The target is a GFA family protein from an unclassified Mesorhizobium, and the sequence used may be a single domain of it. The site is a patch of strands and adjoining loops, which an 88-residue minibinder meets mainly with its own strands.

Target sequence: MTGAERSGGCLCGNIRYRVTSQPRVHYCHCDMCRRATGSAFAVLGWVPSASLWWLKDKPFHRRSSPIAQRGFCRDCGSPITLAYDASPSEIALHVGTFDDPSDLTPHYNYGSGQRLGWICCGIDLPHHDTEERW

Starting binder sequence: GEIKMEPIILKVSEEEFKKILKESLEEAIKEVKKDDDLTLSFGGEYNPYLGEYDAYILIKSKKGSEKLISFIYNKKKKKLDIYVSEKN

Backbone model:
Amino acid sequence: MTGAERSGGCLCGNIRYRVTSQPRVHYCHCDMCRRATGSAFAVLGWVPSASLWWLKDKPFHRRSSPIAQRGFCRDCGSPITLAYDASPSEIALHVGTFDDPSDLTPHYNYGSGQRLGWICCGIDLPHHDTEERW
Amino acid sequence: GEIKMEPIILKVSEEEFKKILKESLEEAIKEVKKDDDLTLSFGGEYNPYLGEYDAYILIKSKKGSEKLISFIYNKKKKKLDIYVSEKN
Repeated sequence: MTGAERSGGCLCGNIRYRVTSQPRVHYCHCDMCRRATGSAFAVLGWVPSASLWWLKDKPFHRRSSPIAQRGFCRDCGSPITLAYDASPSEIALHVGTFDDPSDLTPHYNYGSGQRLGWICCGIDLPHHDTEERW
Repeated sequence: GEIKMEPIILKVSEEEFKKILKESLEEAIKEVKKDDDLTLSFGGEYNPYLGEYDAYILIKSKKGSEKLISFIYNKKKKKLDIYVSEKN
């Protein structure tokens, strides 16, 4: 088995996906990711859009800003995806929706200017806030 | 990415599911062996929260086309869903 093929989905099981590439994983500390998940931070795994397969229902996508859409399960509310208009060839999956996320280790931080000070995870990782996509 | 969903839904025991999966994999292996242009990968996991096995067979061609066969088996419901998708 390679580590490239991975599966996941929402809490209720109505959304199931498979990806056929290794995700690029990072922490996201931005306010929008906090609100979209209800968590103090998000962990996102980016994959080529062409490597993502929807097996059952697709997420319901809602525009979350002038430049971004977020997908979630309309039945159970699980946040699933984030996509930027400027980067249509890739899409992010919330790492918590993978069936086995144990080796999906974040490699950098995004949105560090909004990071909550009591979060110690990833503190020594690089920060990648030099390009705005919004 | 294009996904084609033609689900086959069966009420089967876990033993019947394992047999179907084994036979599907054997058939896929035979197809791949006939054509040097094809490669095959397969795998599976159990999701304890949903009580489901999630298995797959992925066939890729050197020309870039891909065929994915996904098997989702719910132990409690004794329900097997088979999804066949292709990308070119």

The starting binder lies across the charged target residues E5, R16, R18 and K56 and the hydrophobic W53 and L55. All structures and outcomes here are predictions from a model, and none has been checked by experiment. Replacements always refer to the binder, and each mutant is built on and compared with the running best, initially the starting design.

The first mutant, S70D, replaces a strand serine that rests against target L55. With S70D, predicted binding comes out about equal to the running best, and the replacement is not kept. The aspartate maintains the L55 contact and forms a salt bridge with target R18. The cost of stripping water from the carboxylate may offset what the ion pair supplies.

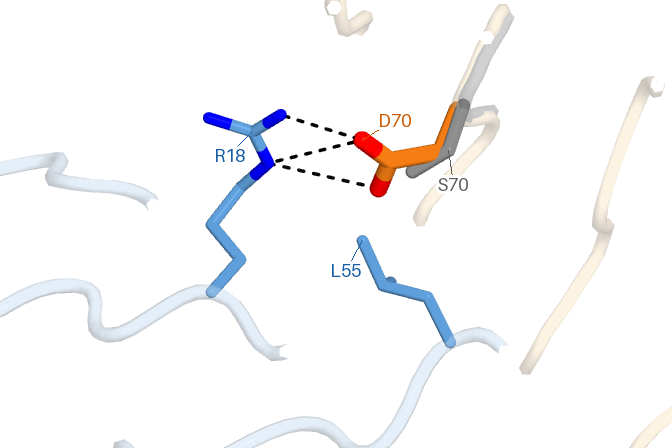
S70D beside target R18 and L55, with the old side chain in gray, the new one in orange and target residues in blue. Dashes in these pictures mark polar contacts in a single prediction; the text goes by what most predictions agree on, which may be fewer bonds.

E45M/L58F/L68P/S85R alters four strand positions. Binder E45 sits near the like charge of target D99, L58 touches target E5 and T20, L68 lies on target R18 and W53, and S85 also meets W53. By the model's reckoning, this variant is a weaker binder than the running best. It cannot be placed reliably on the target. Proline lacks the backbone NH used in strand pairing, making L68P a plausible cause, but no replacement is isolated.

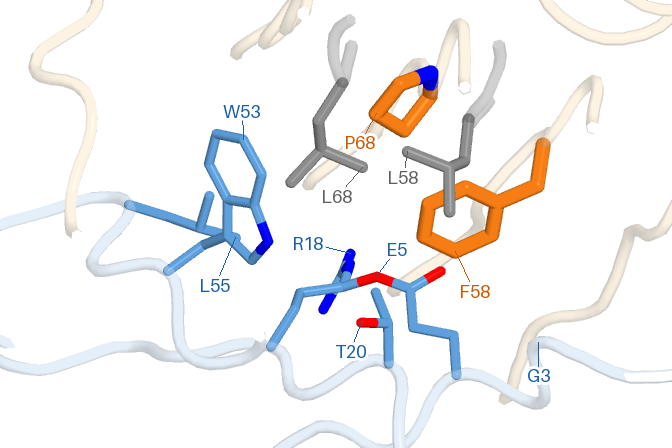
L58F and L68P with target G3, E5, R18, T20, W53 and L55.

In E2K/E45N/E66F/K87R, the residues replaced are loop E2, which grazes target W53; E45, near target D99; E66, which rests on W53; and K87, which touches W53 and hydrogen-bonds to the target backbone at A50 and L52. The predicted outcome is a gain in binding, and this mutant becomes the running best. Binder K2 bonds to the backbone of target S49 and L52, N45 contacts D99 without a like charge, F66 lies on W53, and R87 retains W53 and the A50 bond. Binder S70 also gains a hydrogen bond to target R18. Charge relief and new polar contacts may both contribute, but their shares are unknown.

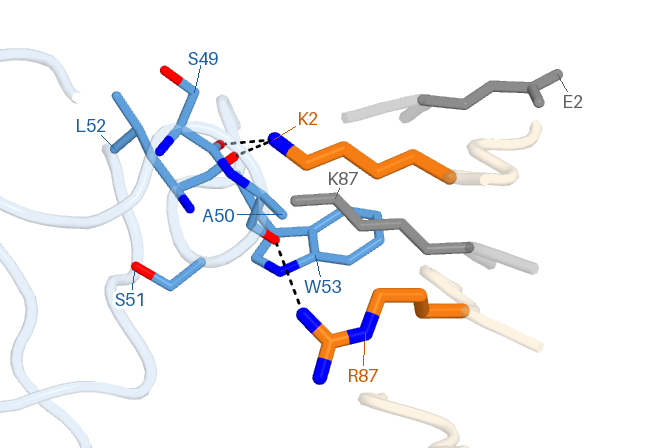
K87R and E2K with target S49, A50, S51, L52 and W53.

Here S85Q is examined, at a strand serine that touches target W53. Predicted binding is enhanced by it, and the replacement is carried forward. Glutamine stays against W53 and adds a hydrogen bond to the backbone of target W54. Its greater length probably brings a polar group within reach of a partner that serine misses.

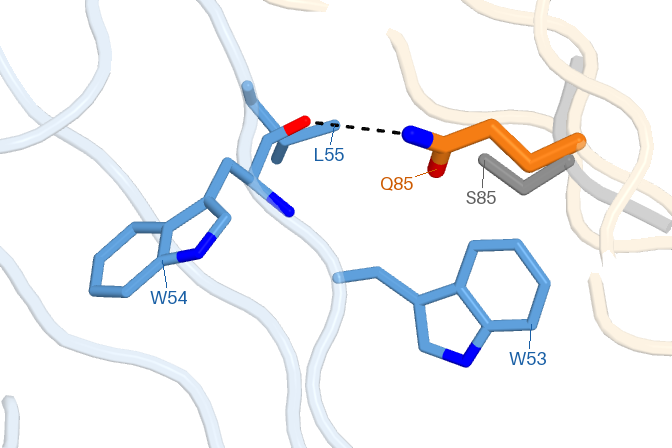
S85Q with target W53, W54 and L55.

Q85M exchanges that glutamine, with its W53 contact and W54 bond, for a nonpolar residue of similar size. If Q85M is introduced, the predicted verdict for binding is impairment. Methionine touches target W53 and L55 but cannot make the backbone bond. Binder S41 and L58 also lose target E5, and L68 loses W53. Added hydrophobic contact appears to be a poor trade for the amide.

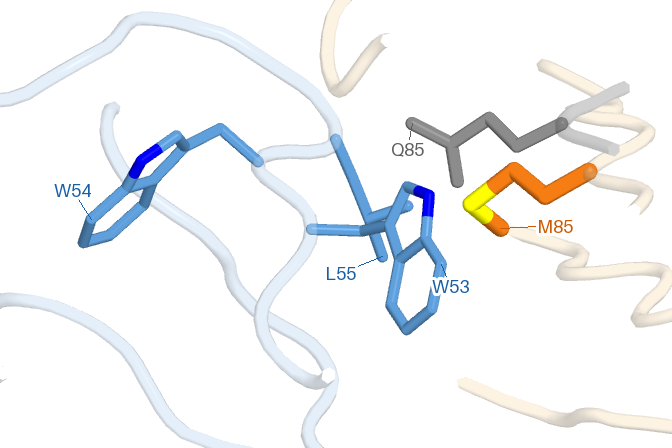
Q85M with target W53, W54 and L55.

D54Y/L58F/F66I/Y83I spans the interface. Binder D54 forms salt bridges with target R16 and R18, L58 contacts target E5, F66 contacts target W53, and Y83 lies along target L55 and K56, bonding to the K56 backbone. The combination renders the binder far less potent in the prediction. No dependable bound arrangement emerges. Removing both the acid that pairs with the arginines and the Y83 ring is a likely cause, although the effects are not separated.

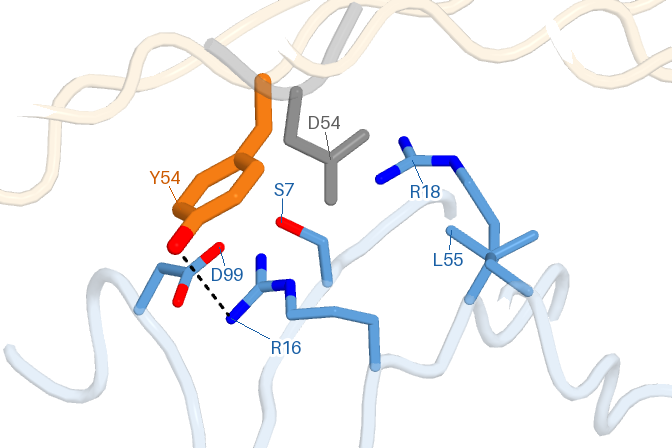
D54Y with target S7, R16, R18, L55 and D99.

K2V/F66S/Q85L/R87K replaces residues that all touch target W53, with K2, Q85 and R87 also bonding to the nearby target backbone. With these replacements, computed binding comes out weaker than for the running best. Binder V2 has no stable contact, and L85 lacks the W54 bond, whereas K87 bonds to target A50 and L52. S66, L85 and K87 still meet W53, but binder E52 loses a salt bridge to target K56. The lost polar interactions may outweigh new bonds from binder K4 to the backbone of target L55 and K56.

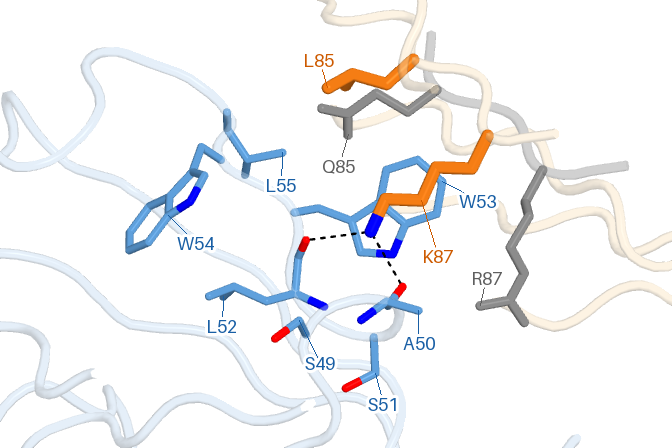
R87K and Q85L with target S49, A50, S51, L52, W53, W54 and L55.

The next mutant is K4M/Y56F/F66H/L68A. Binder K4 is near the like charge of target K58, Y56 hydrogen-bonds to target E5 and rests on E5 and R18, F66 touches target W53, and L68 spans R18 and W53. The model rates this variant a weaker binder than the running best. M4 reaches W53, but F56 lacks the hydroxyl for E5, H66 only brushes W53, and A68 makes no lasting contact. The backbone bonds from binder Q85 and R87 also disappear. Thinner coverage of the tryptophan and fewer hydrogen bonds could together account for the result.

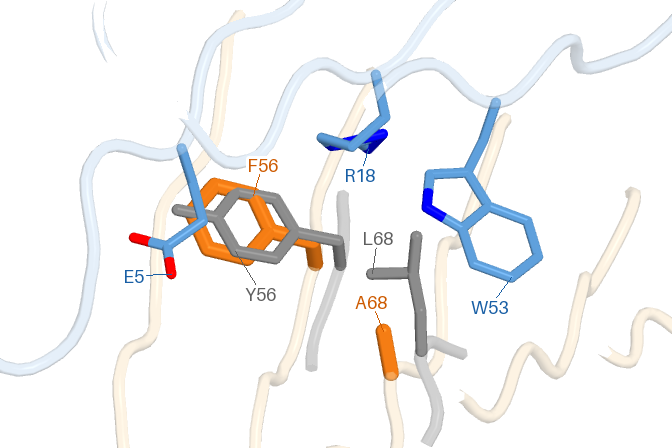
Y56F and L68A with target E5, R18 and W53.

L50S changes a loop leucine that leans on target C12. The computed outcome is a loss of binding to the target. Serine makes only glancing contact with target C12 and G13, and a new contact between binder Y49 and target L11 does not compensate. This loop seems to benefit from a larger nonpolar side chain.

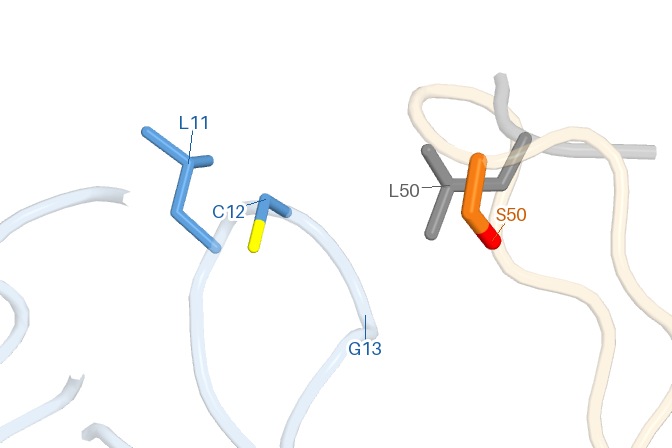
L50S with target L11, C12 and G13.

Q85R is examined next, again at the glutamine that touches target W53 and bonds to the W54 backbone. Modelled binding is diminished by it. Arginine preserves both interactions, but binder R87 loses W53 and binder S41 loses its bond to target E5. The backbone bond alone is therefore not enough, and a longer, charged residue may disturb the neighbouring R87.

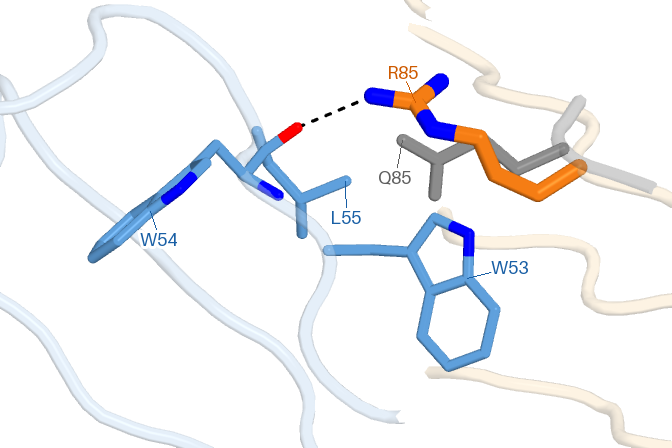
Q85R with target W53, W54 and L55.

Y83G removes the side chain that covers target L55 and K56 and bonds to the K56 backbone. If it is introduced, the model's verdict for binding is severe impairment. The position of the binder on the target becomes uncertain. As a single replacement, this points to Y83 as an anchor, although glycine may also destabilize the binder's strand.

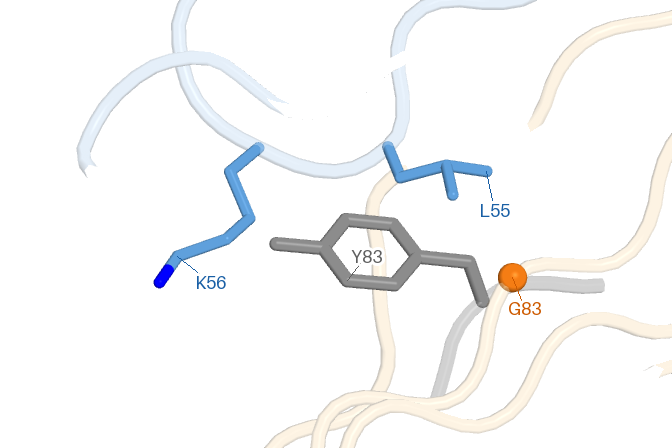
Y83G with target L55 and K56.

F66K puts a flexible, positively charged residue in place of the ring lying on target W53. F66K renders the binder far more potent in the model, and this mutant becomes the running best. Lysine likewise rests on W53, so the contacts do not explain the size of the change. A favorable interaction between its charge and the indole ring is possible but not established.

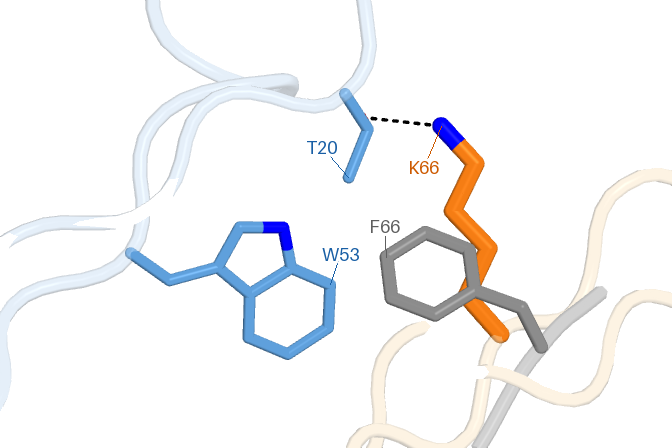
F66K with target T20 and W53.

E52I replaces the strand glutamate that forms a salt bridge with target K56. With E52I, predicted binding comes out far weaker than for the running best. Isoleucine finds no consistent partner, and binder I72 loses its contacts with target R16, L55 and K56. The ion pair probably holds this edge of the interface closed, supporting the contacts beside it.

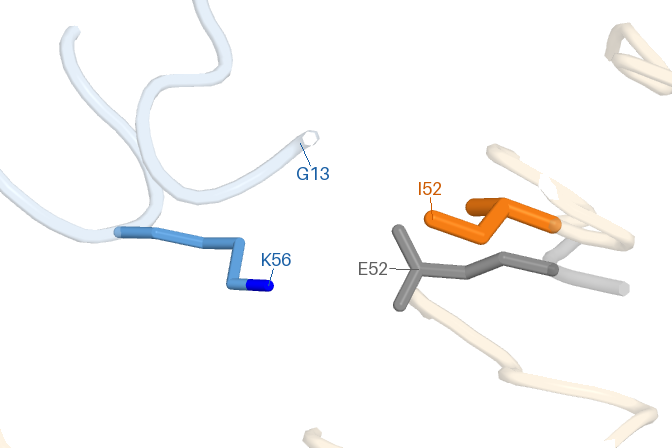
E52I with target G13 and K56.

S70T adds a methyl group to the serine that hydrogen-bonds to target R18 and touches target L55. By the model's reckoning, the S70T variant is a weaker binder than the running best. Threonine keeps L55 but loses the R18 bond, and binder I72 separates from target R16 and L55. Since the unbranched aspartate was tolerated in the starting design, branching next to the backbone may be the difficulty.

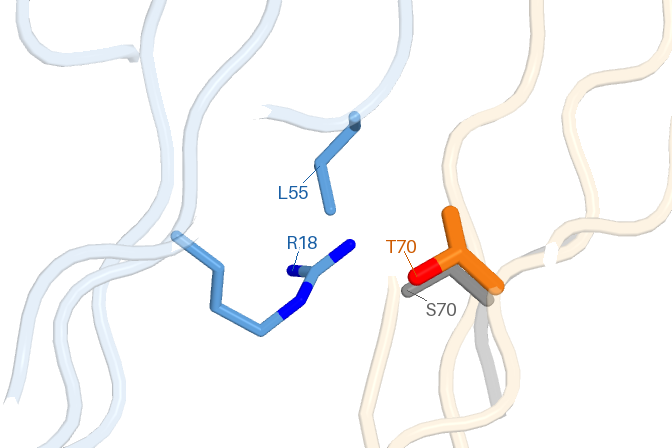
S70T with target R18 and L55.

S41H/F42S/S70L/R87V involves further strand contacts. Binder S41 hydrogen-bonds to target E5, while F42 touches target M1 and pairs backbone to backbone with target G3. Binder S70 bonds to target R18 and touches L55, and R87 bonds to the target backbone at A50 and L52 while resting on W53. The predicted outcome is a large loss of binding. The model settles on no trustworthy complex. Leucine and valine cannot supply the side-chain bonds of S70 and R87, which may contribute, but the cause cannot be assigned to one position.

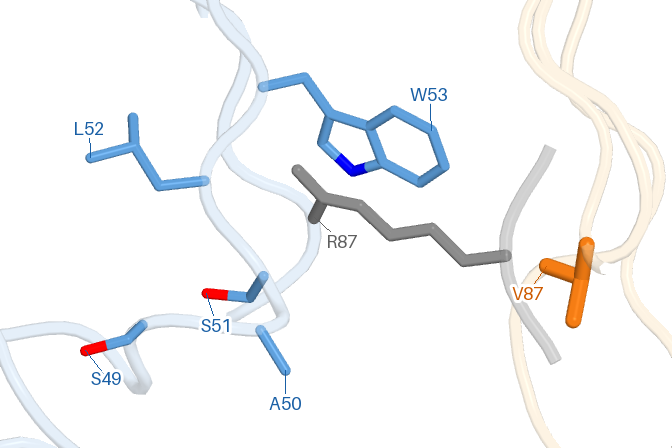
R87V, with the variant laid onto the earlier design's pose, beside target S49, A50, S51, L52 and W53.

Here K60F is examined, at a strand lysine with no persistent target contact. Predicted binding is diminished by it. The ring reaches target T2 and G3, and binder S65 gains a bond to target T20. However, binder S41, F42 and N45 lose target E5, M1 and D99, respectively. The added bulk may displace the target's N-terminal segment from its existing partners.

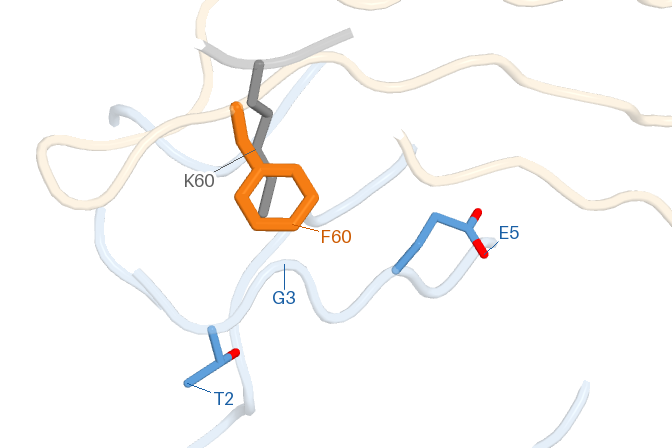
K60F with target T2, G3 and E5.

In K2W/L50F/D54S/L68M, binder K2 has no stable contact in the running best, L50 touches target C12, D54 pairs with target R16 and R18, and L68 lies on target R18 and W53. If these replacements are introduced, the computed verdict for binding is severe impairment. W2 spreads over target L52, W53, W54 and K58, and F50 covers target C12 and G13. S54 offers only a hydrogen bond to R18, and M68 keeps W53 but not R18. The extra aromatic contact probably cannot offset a weakened hold on the arginines, though no replacement is tested alone.

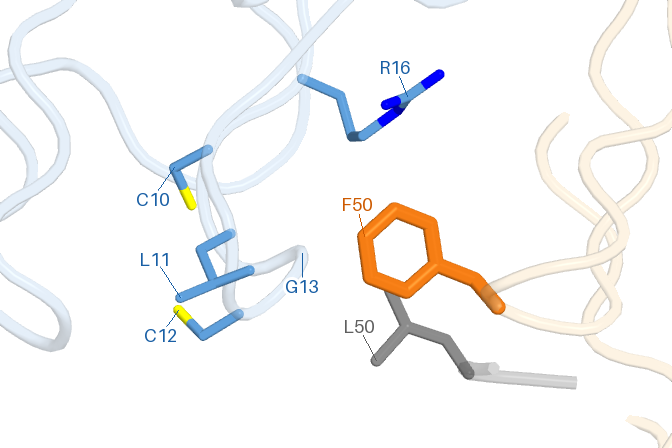
L50F with target C10, L11, C12, G13 and R16.

The overall best design carries E2K/E45N/E66K/S85Q/K87R relative to the start. It is predicted to bind far better than the starting design, and its interface is modelled with confidence.

Final binder sequence: GKIKMEPIILKVSEEEFKKILKESLEEAIKEVKKDDDLTLSFGGNYNPYLGEYDAYILIKSKKGSKKLISFIYNKKKKKLDIYVQERN

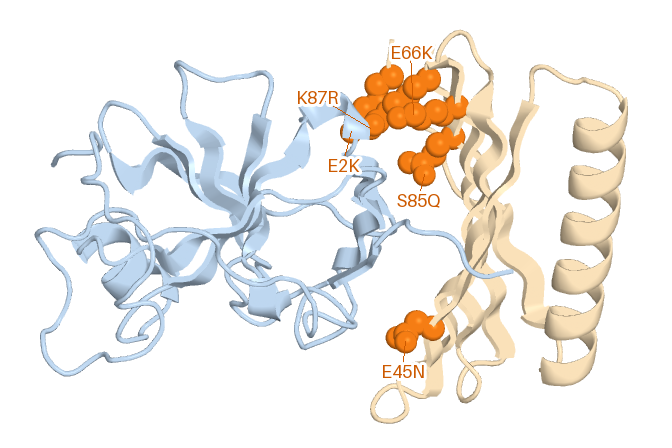
The whole final complex, with the target in pale blue, the binder in pale orange and side chains that differ from the start as orange spheres.

The predictions favor a binder that matches this target's charges and hydrogen-bonds to its exposed backbone. Single replacements support an acid at binder position 52 for target K56, tyrosine at 83 along target L55 and K56, a small unbranched polar residue at 70 for target R18, and leucine at 50 against target C12. Around target W53, they favor lysine over phenylalanine at 66 and glutamine at 85, which reaches the W54 backbone.

Evidence from combined replacements is less direct. It is consistent with aspartate at binder position 54 for target R16 and R18, hydroxyls at 41 and 56 for target E5, leucine at 68 over target R18 and W53, a long basic residue at 87 for the target backbone near A50, and a neutral residue at 45 beside target D99. The predictions disfavor removing the salt bridges or the Y83 side chain, branching at 70, methionine or arginine at 85, and an aromatic ring at 60. New hydrophobic contact is not expected to help when it costs established polar interactions.